Biochemist: What is the target, and where does the antibody sit on it?

Structural biologist: It is the molybdopterin synthase sulfur carrier subunit from Alphaproteobacteria. The site spans an early helix, neighbouring strands and loops, a later helix and the C-terminal tail. All structures and binding outcomes here are predicted rather than measured.

Biochemist: The target sequence is: MITCVYFAWVREGIGCESETIAPPADCTSLADIIHWLKGQSPGHHRVLADPSALRFAINLDHATLESPIREGDELAIFPPITGG

The starting antibody Fv is: VH: EVQLVQSGAEVKKPGESLRISCKGSGYNFTLSQIEWVRQMPGKGLEWMGDIIVKLDLTTYSPSFQGHVTISADKSISTAYLQWSSLKASDTAMYYCARRYVTNGVLPLYWGQGTLVTVSS VL: DIVMTQTPLSLPVTPGEPASISCKSSQSLQLPGTDDSILTWYLQKPGQSPQLLIYWASNRASGVPDRFSGSGSGTDFTLKISRVEAEDVGVYYCQNDLQAPYTFGQGTKLEIK

Here is the predicted structure of the unmutated complex.
Amino acid sequence: MITCVYFAWVREGIGCESETIAPPADCTSLADIIHWLKGQSPGHHRVLADPSALRFAINLDHATLESPIREGDELAIFPPITGG
Amino acid sequence: EVQLVQSGAEVKKPGESLRISCKGSGYNFTLSQIEWVRQMPGKGLEWMGDIIVKLDLTTYSPSFQGHVTISADKSISTAYLQWSSLKASDTAMYYCARRYVTNGVLPLYWGQGTLVTVSS
Amino acid sequence: DIVMTQTPLSLPVTPGEPASISCKSSQSLQLPGTDDSILTWYLQKPGQSPQLLIYWASNRASGVPDRFSGSGSGTDFTLKISRVEAEDVGVYYCQNDLQAPYTFGQGTKLEIK
């Protein structure tokens, strides 16, 4: 079980602020999770269509698509912070 | 019910410090993204910045970077907007706002506003 | 920064007639990989906090009458009121909600003439 938290237009497109997910056991990287998560609804598919347009945190620490993700982790998904 | 209640009106002099507050209730404050919006007298809305509370992650409009500080205190469900040294041009109405999504519904909540008057 | 430009800035309308407000962005508000544009419309009635009218360019918020409609994509957006009523008086704002800074347009003041 992984807890997802969503912000900005990610939250709006998915339609919830947070959810608990149970991805397949072979999803071990963030890339695997994002790919699987895109298939969960049209909203997920829309907001996760281009992961380069997003930023991620796992357990409050910055993460990349190559980052490992494990049972009990918390994943935050949000748009990039701009310097201006 | 979801509410954002802001601190009361302030009358200050140039150079003084000020912190105004936005207290949230009726939802999980830690999941909030709280935005601050300025409206100068007779003028339009200006986005100042926001905070993603869970991540303690602030984003500022370039126009306000270095002039204000946005913060939050999760223990009392409160976001803050703060000046270390007020200017007369800081005279405005200040709103906090939060978008909320539940069951696919997207309500938007605004605080009632805090009027800040800065004059000699 | 994405600059949001509204026209007109002042819009006097006879009750019962239609109104149209333009909003243009200096950069596309299209969400990558989709046909959706992340553009929000608000109404600020006199003496009130702003209220949500339209999100994602064309979706009416809960409780908003169907005489309000939003259209457009990319950089060009329009808010239409099919038949203006007295309660529609106030200032209308568009906002870029795609990327920070989440800039507003200058506002369009709708008045009964």
């Amino acid at each position: 079980m992984i807890t997802c938290v969503y912000f900005a237009w990610v939250r709006e497109g998915i339609g919830c602020e947070s959810e608990t997910i149970a991805p397949p056991a072979d999803c071990t990287s963030l890339a695997d999770i994002i790919h699987w998560l895109k298939g969960q609804s049209p909203g997920h598919h829309r907001v996760l269509a281009d992961p380069s347009a997003l930023r991620f945190a796992i357990n409050l620490d910055h993460a990349t698509l190559e980052s490992p993700i494990r049972e009990g982790d918390e994943l935050a998904i949000f748009p990039p912070i701009t310097g201006g | 019910e979801v509410q954002l209640v802001q601190s009361g009106a302030e009358v200050k002099k140039p150079g003084e410090s000020l912190r105004i507050s936005c207290k949230g209730s009726g939802y999980n404050f830690t999941l909030s993204q709280i935005e601050w919006v300025r409206q100068m007298p007779g003028k339009g809305l200006e986005w100042m910045g926001d905070i993603i509370v869970k991540l303690d992650l602030t984003t500022y409009s370039p126009s306000f970077q270095g002039h204000v500080t946005i913060s939050a205190d999760k223990s009392i469900s409160t976001a803050y907007l703060q000046w270390s040294s007020l200017k007369a041009s800081d005279t405005a109405m200040y709103y906090c706002a939060r978008r909320y999504v539940t069951n696919g519904v997207l309500p938007l909540y605004w605080g009632q506003g805090t009027l800040v008057t800065v004059s000699s | 920064d994405i600059v949001m430009t509204q026209t007109p800035l002042s819009l006097p309308v006879t009750p019962g007639e239609p109104a149209s407000i333009s909003c243009k962005s200096s950069q596309s508000l299209q969400l990558p990989g989709t046909d959706d544009s992340i553009l929000t419309w608000y109404l600020q009635k006199p003496g009130q906090s702003p209220q949500l009218l339209i999100y994602w360019a064309s979706n009416r918020a809960s409780g908003v009458p169907d005489r309000f409609s939003g259209s457009g994509s990319g950089t060009d957006f329009t808010l239409k009121i099919s038949r203006v009523e007295a309660e529609d008086v106030g200032v209308y704002y568009c906002q870029n909600d795609l990327q920070a800074p989440y800039t507003f347009g200058q506002g369009t003041k709708l008045e009964i003439k």

I number each chain sequentially, with H: for heavy, L: for light and no prefix for target residues. How does L to T at position H:57 change predicted binding?

Structural biologist: It erodes it. In CDR-H2, H:L57 rests against F78 and I81, whereas threonine reaches only I81. Nearby contacts with F7, F78 and L60 also go, suggesting that a short, polar side chain loosens this hydrophobic patch.

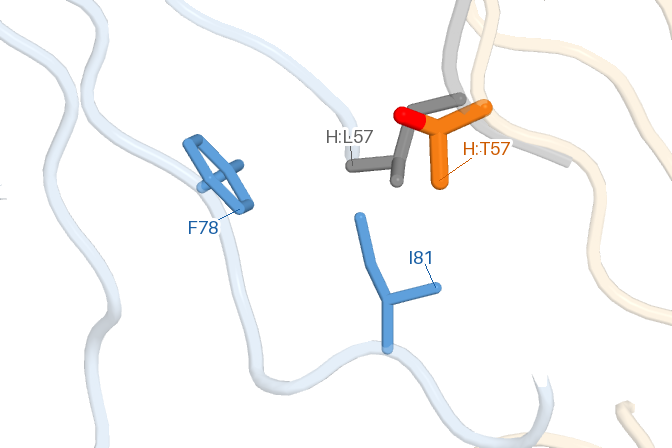
L to T at position H:57 beside F78 and I81, with the old side chain gray, the new one orange and target residues blue. In every panel, a dashed line is a polar contact in that particular model; some don't hold up in repeat predictions, and the text doesn't count them.

Biochemist: Is L to F at position L:31, with L to Y at position L:98, an upgrade over the best design so far?

Structural biologist: No, it is a large predicted downgrade. Both aromatics still touch W9, and L:Y98 keeps its backbone hydrogen bond there. But L:F31 loses V47, L:P32 leaves D50, and like charges approach R11 and E12. The rings may be too bulky around W9, though neither is tried alone.

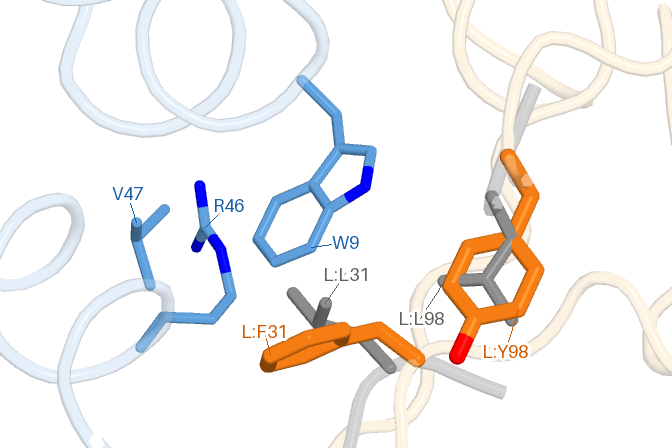
L to F at position L:31 and L to Y at position L:98, with W9, R46 and V47.

Biochemist: Is the mutant with I to M at position H:52 worse at binding?

Structural biologist: No, it is predicted to be better, and becomes the best design so far. Methionine covers F7 and F78, as isoleucine does. Around it, H:L55 trades L60 for F7 and H:L31 gains S18, while contacts with V5 and I81 drop away. A flexible, unbranched chain may settle better against the rings.

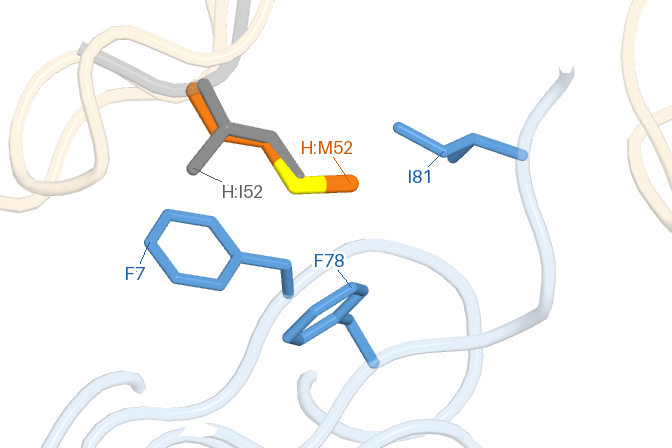
I to M at position H:52, with F7, F78 and I81.

Biochemist: True or false: with S to N at position L:37, binding is about equal to the best design so far?

Structural biologist: True, the predictions are about equal. Neither side chain at this CDR-L1 position holds a steady target contact, which probably explains it. Serine stays.

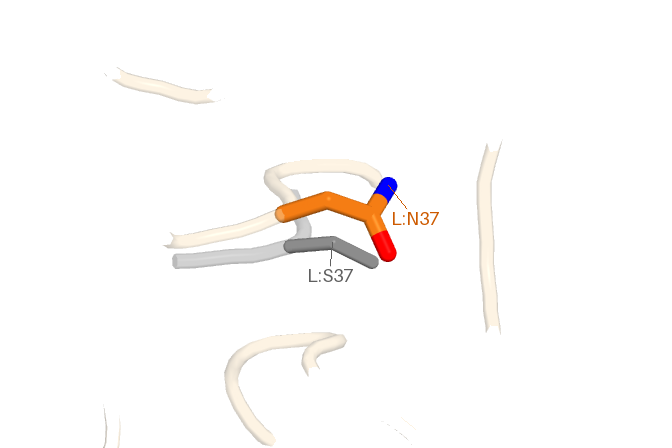
S to N at position L:37, with no target residue close enough to show.

Biochemist: What do S to F at position H:32 and D to W at position L:97 do to binding?

Structural biologist: They sharply weaken it in the prediction. The original residues only graze the target. H:F32 now lies against R11 and E17, and L:W97 hydrogen-bonds to E12, but the salt bridge from H:R98 to E17 disappears. The added bulk may displace more useful interactions.

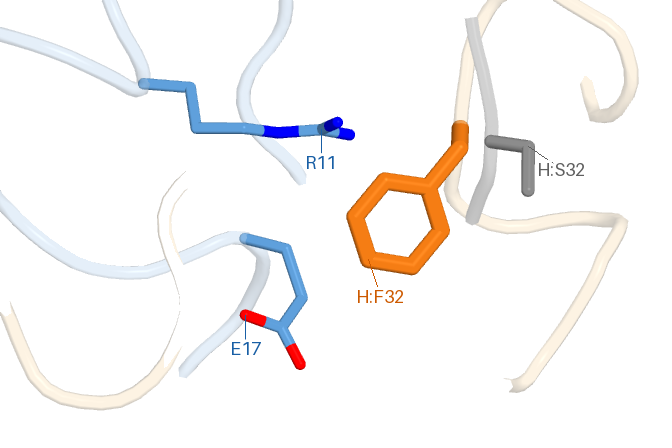
S to F at position H:32, with R11 and E17.

Biochemist: Is K to G at position H:54, with L to H at position H:106, an upgrade?

Structural biologist: No, it is a modelled downgrade. H:K54 lies against L60 and forms a salt bridge with E74, while glycine just brushes L60. H:H106 touches E12 as the leucine does. Stripping the side chain from H:54 is a plausible cause, but the histidine may contribute.

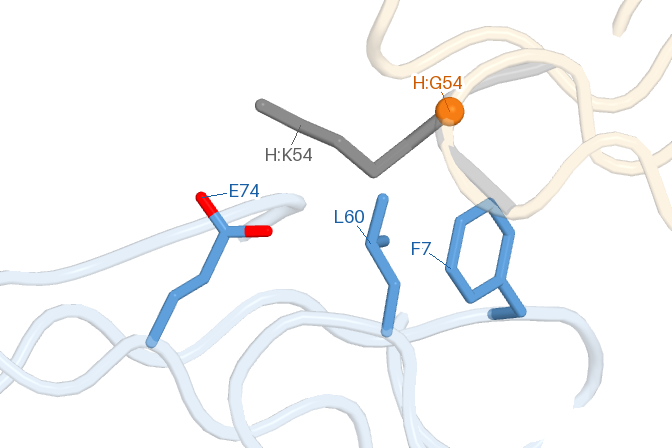
K to G at position H:54, with F7, L60 and E74.

Biochemist: Does M to I at position H:52, with R to Y at position H:99, make a worse binder?

Structural biologist: Yes, it is predicted to be worse. The restored isoleucine touches F7 but misses F78. In CDR-H3, tyrosine replaces an awkward positive charge near R11 with packing, yet gives up the salt bridge to E12. Since isoleucine already trails methionine, the tyrosine's share is uncertain.

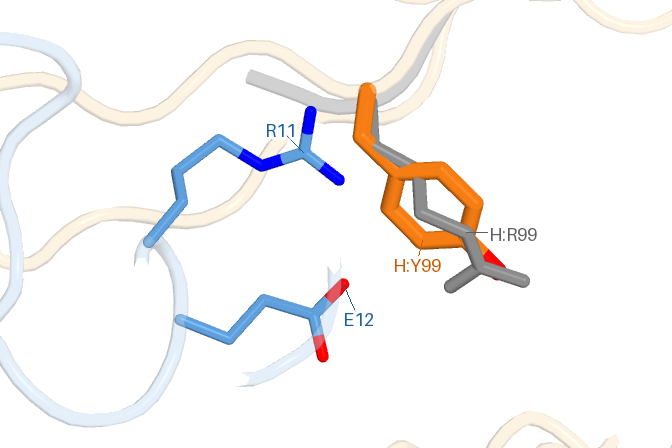
R to Y at position H:99, with R11 and E12.

Biochemist: Suppose I claim that G to Y at position H:104, with T to W at position L:34, leaves binding about equal.

Structural biologist: False; the mutant is expected to bind worse. L:T34 touches only R46, whereas tryptophan adds W9, V47 and a hydrogen bond to the R46 backbone. H:G104 sits by G15, but tyrosine finds no steady partner. The loop may need glycine's flexibility, although the contacts alone don't explain the decline.

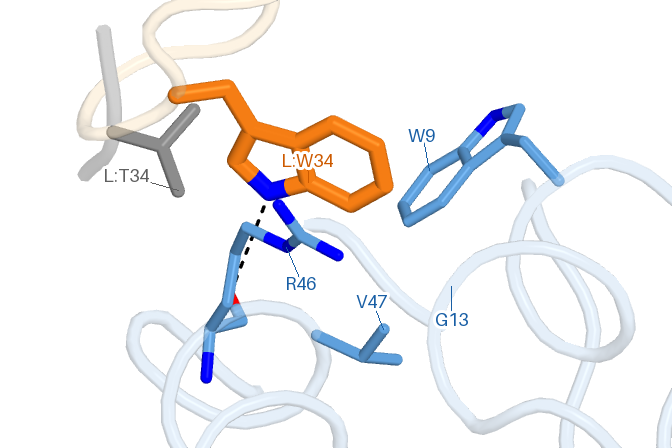
T to W at position L:34, with W9, G13, R46 and V47.

Biochemist: How does binding respond to K to F at position H:54 and D to H at position L:97?

Structural biologist: It gets a predicted boost, making this the best design so far. Phenylalanine gives up the E74 salt bridge but still lies against L60 and E74, and adds V5 and F7. L:H97 only skims W9 and E12, though it removes a negative charge near that glutamate. Better hydrophobic cover and less repulsion could both help, and their shares cannot be separated.

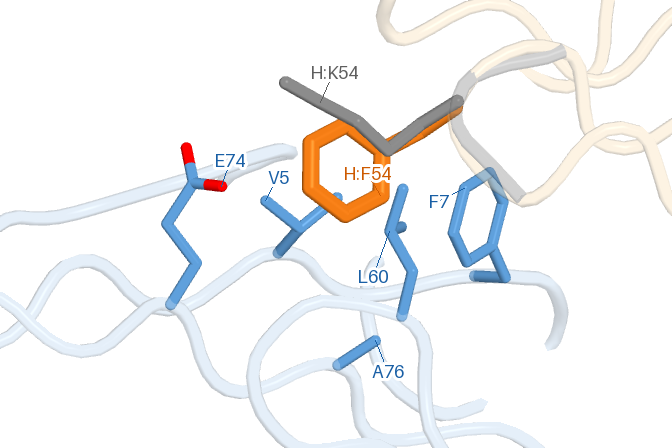
K to F at position H:54, with V5, F7, L60, E74 and A76.

Biochemist: Is L to M at position H:31, with T to N at position H:59, a step up?

Structural biologist: No, the prediction puts it a step down. In CDR-H1, methionine keeps leucine's contacts with V5, E17, S18 and the hydrogen bond to R11. H:N59 sits closer against I81 and hydrogen-bonds to the T82 backbone. However, CDR-H3 loses packing on C16 and E17 and its backbone bond to G15, which may outweigh those gains.

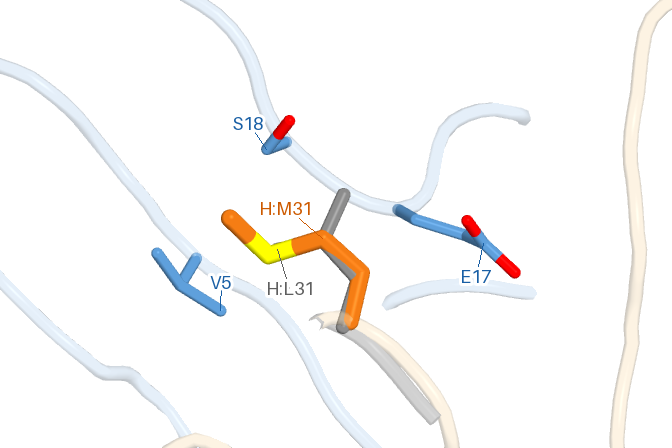
L to M at position H:31, with V5, E17 and S18.

Biochemist: Is the mutant with T to D at position H:102 and P to T at position L:101 any worse?

Structural biologist: No, it is computed to be equivalent. H:T102 and L:P101 only graze G15 and T82, respectively, and their replacements make no lasting contact. Little seems to depend on them, and neither edit is kept.

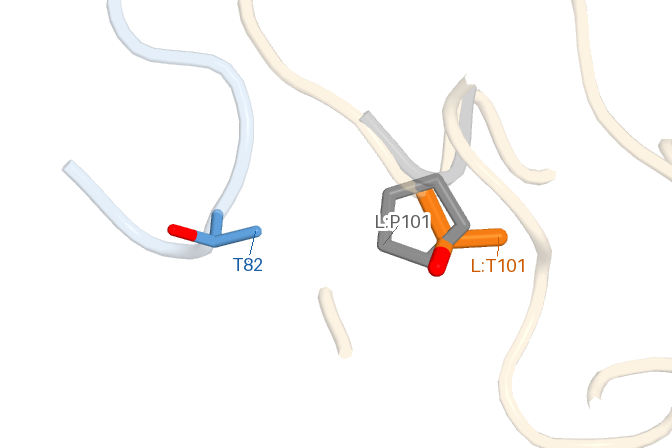
P to T at position L:101, with T82.

Biochemist: True or false: L to Y at position H:31, with L to P at position H:57, roughly matches the best design so far?

Structural biologist: False; predicted binding is far worse. H:Y31 gains a hydrogen bond to E74 but loses E17. H:P57 keeps I81 and loses F78, just as threonine does, and proline may also strain the backbone. Either edit could be costly.

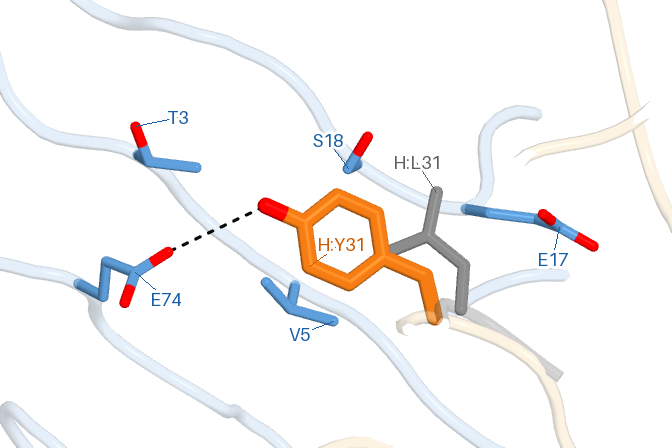
L to Y at position H:31, with V5, E17, S18 and E74.

Biochemist: What is the effect of I to L at position L:38 and A to G at position L:100?

Structural biologist: Modelled binding weakens. L:L38 still meets W9, and L:G100 keeps the backbone hydrogen bond to T82. Yet L:W56 and L:L98 both stop packing against W9, so a changed side-chain shape or a looser CDR-L3 may disturb the pocket around it.

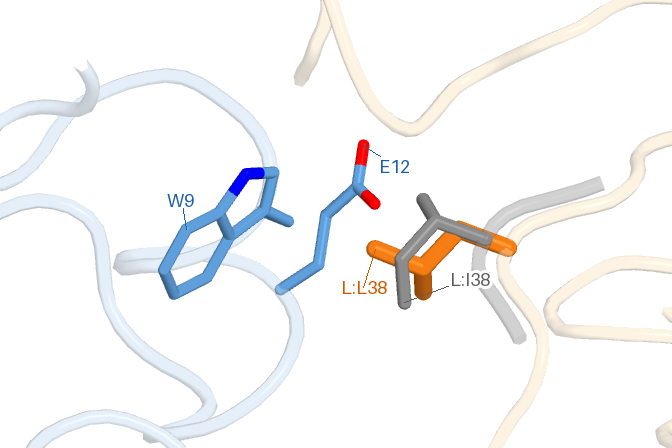
I to L at position L:38, with W9 and E12.

Biochemist: Is V to T at position H:101, again with A to G at position L:100, an upgrade?

Structural biologist: No, it is a predicted downgrade. H:V101 nestles against R11, G15 and C16, while the similarly sized but polar threonine only brushes E17. That suggests a nonpolar spot. The glycine keeps its T82 bond but, appearing in both of these weaker mutants, may share the blame.

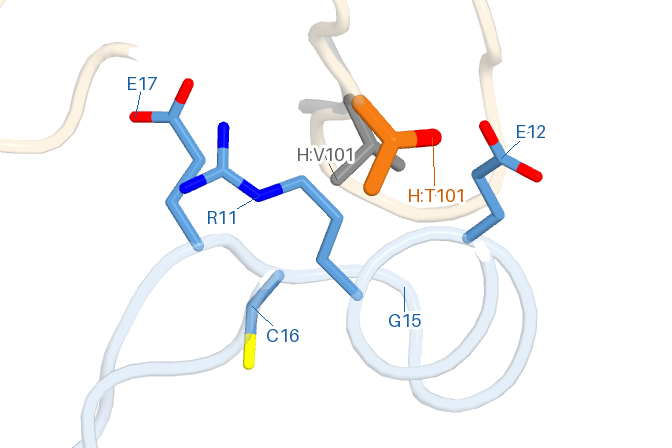
V to T at position H:101, with R11, G15, C16 and E17.

Biochemist: Does Q to L at position H:33, with L to I at position H:57, bind worse?

Structural biologist: Yes, far worse by prediction. H:L33 touches F7 and A8 but cannot make glutamine's hydrogen bond to the A8 backbone. H:I57 loses F78, and CDR-H3 loses its C16 contact and G15 bond. An unsatisfied backbone group and poorer packing could both contribute.

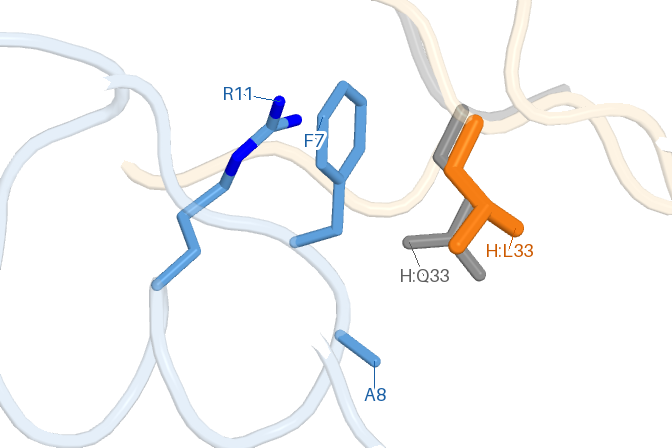
Q to L at position H:33, with F7, A8 and R11.

Biochemist: Which design comes out best overall?

Structural biologist: The one with I to M at position H:52, K to F at position H:54 and D to H at position L:97. It is predicted to bind far better than the start, with a confidently modelled interface.

Its sequence is: VH: EVQLVQSGAEVKKPGESLRISCKGSGYNFTLSQIEWVRQMPGKGLEWMGDIMVFLDLTTYSPSFQGHVTISADKSISTAYLQWSSLKASDTAMYYCARRYVTNGVLPLYWGQGTLVTVSS VL: DIVMTQTPLSLPVTPGEPASISCKSSQSLQLPGTDDSILTWYLQKPGQSPQLLIYWASNRASGVPDRFSGSGSGTDFTLKISRVEAEDVGVYYCQNHLQAPYTFGQGTKLEIK

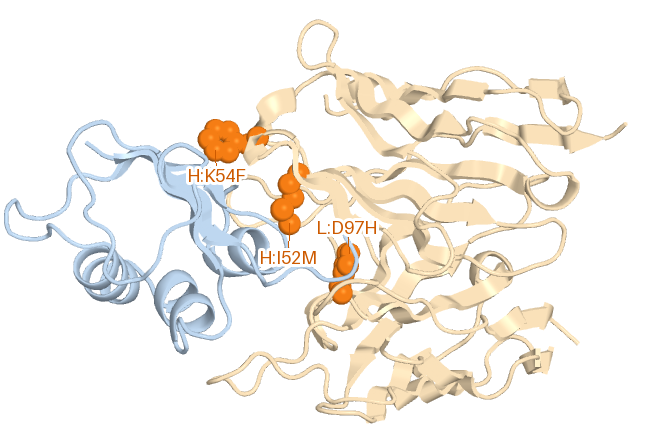
The final complex, with the target pale blue, the antibody pale orange and side chains that differ from the start as orange spheres.

Biochemist: So what does this target want from a binder?

Structural biologist: The predictions favor hydrophobic cover over V5, F7, L60 and F78, supplied by H:M52, H:F54, H:L55 and H:L57. Methionine beats isoleucine at H:52, and every replacement tried at H:57 loses F78. Around W9, they favor keeping the aliphatic L:L31, L:I38 and L:L98 alongside L:W56.

The favored design also keeps H:Q33 bonded to the A8 backbone, and salt bridges from H:R98 to E17, H:R99 to E12 and L:D36 to R46. Leucine at H:31, nonpolar H:V101 and compact H:G104 fit along the stretch from R11 to S18.

Avoid crowding W9 or E17 with new aromatic rings, emptying H:54, or trading established bonds for extra contact, bearing in mind that these warnings come from paired edits. The peripheral positions L:37, H:102 and L:101 appear to tolerate change without any predicted gain.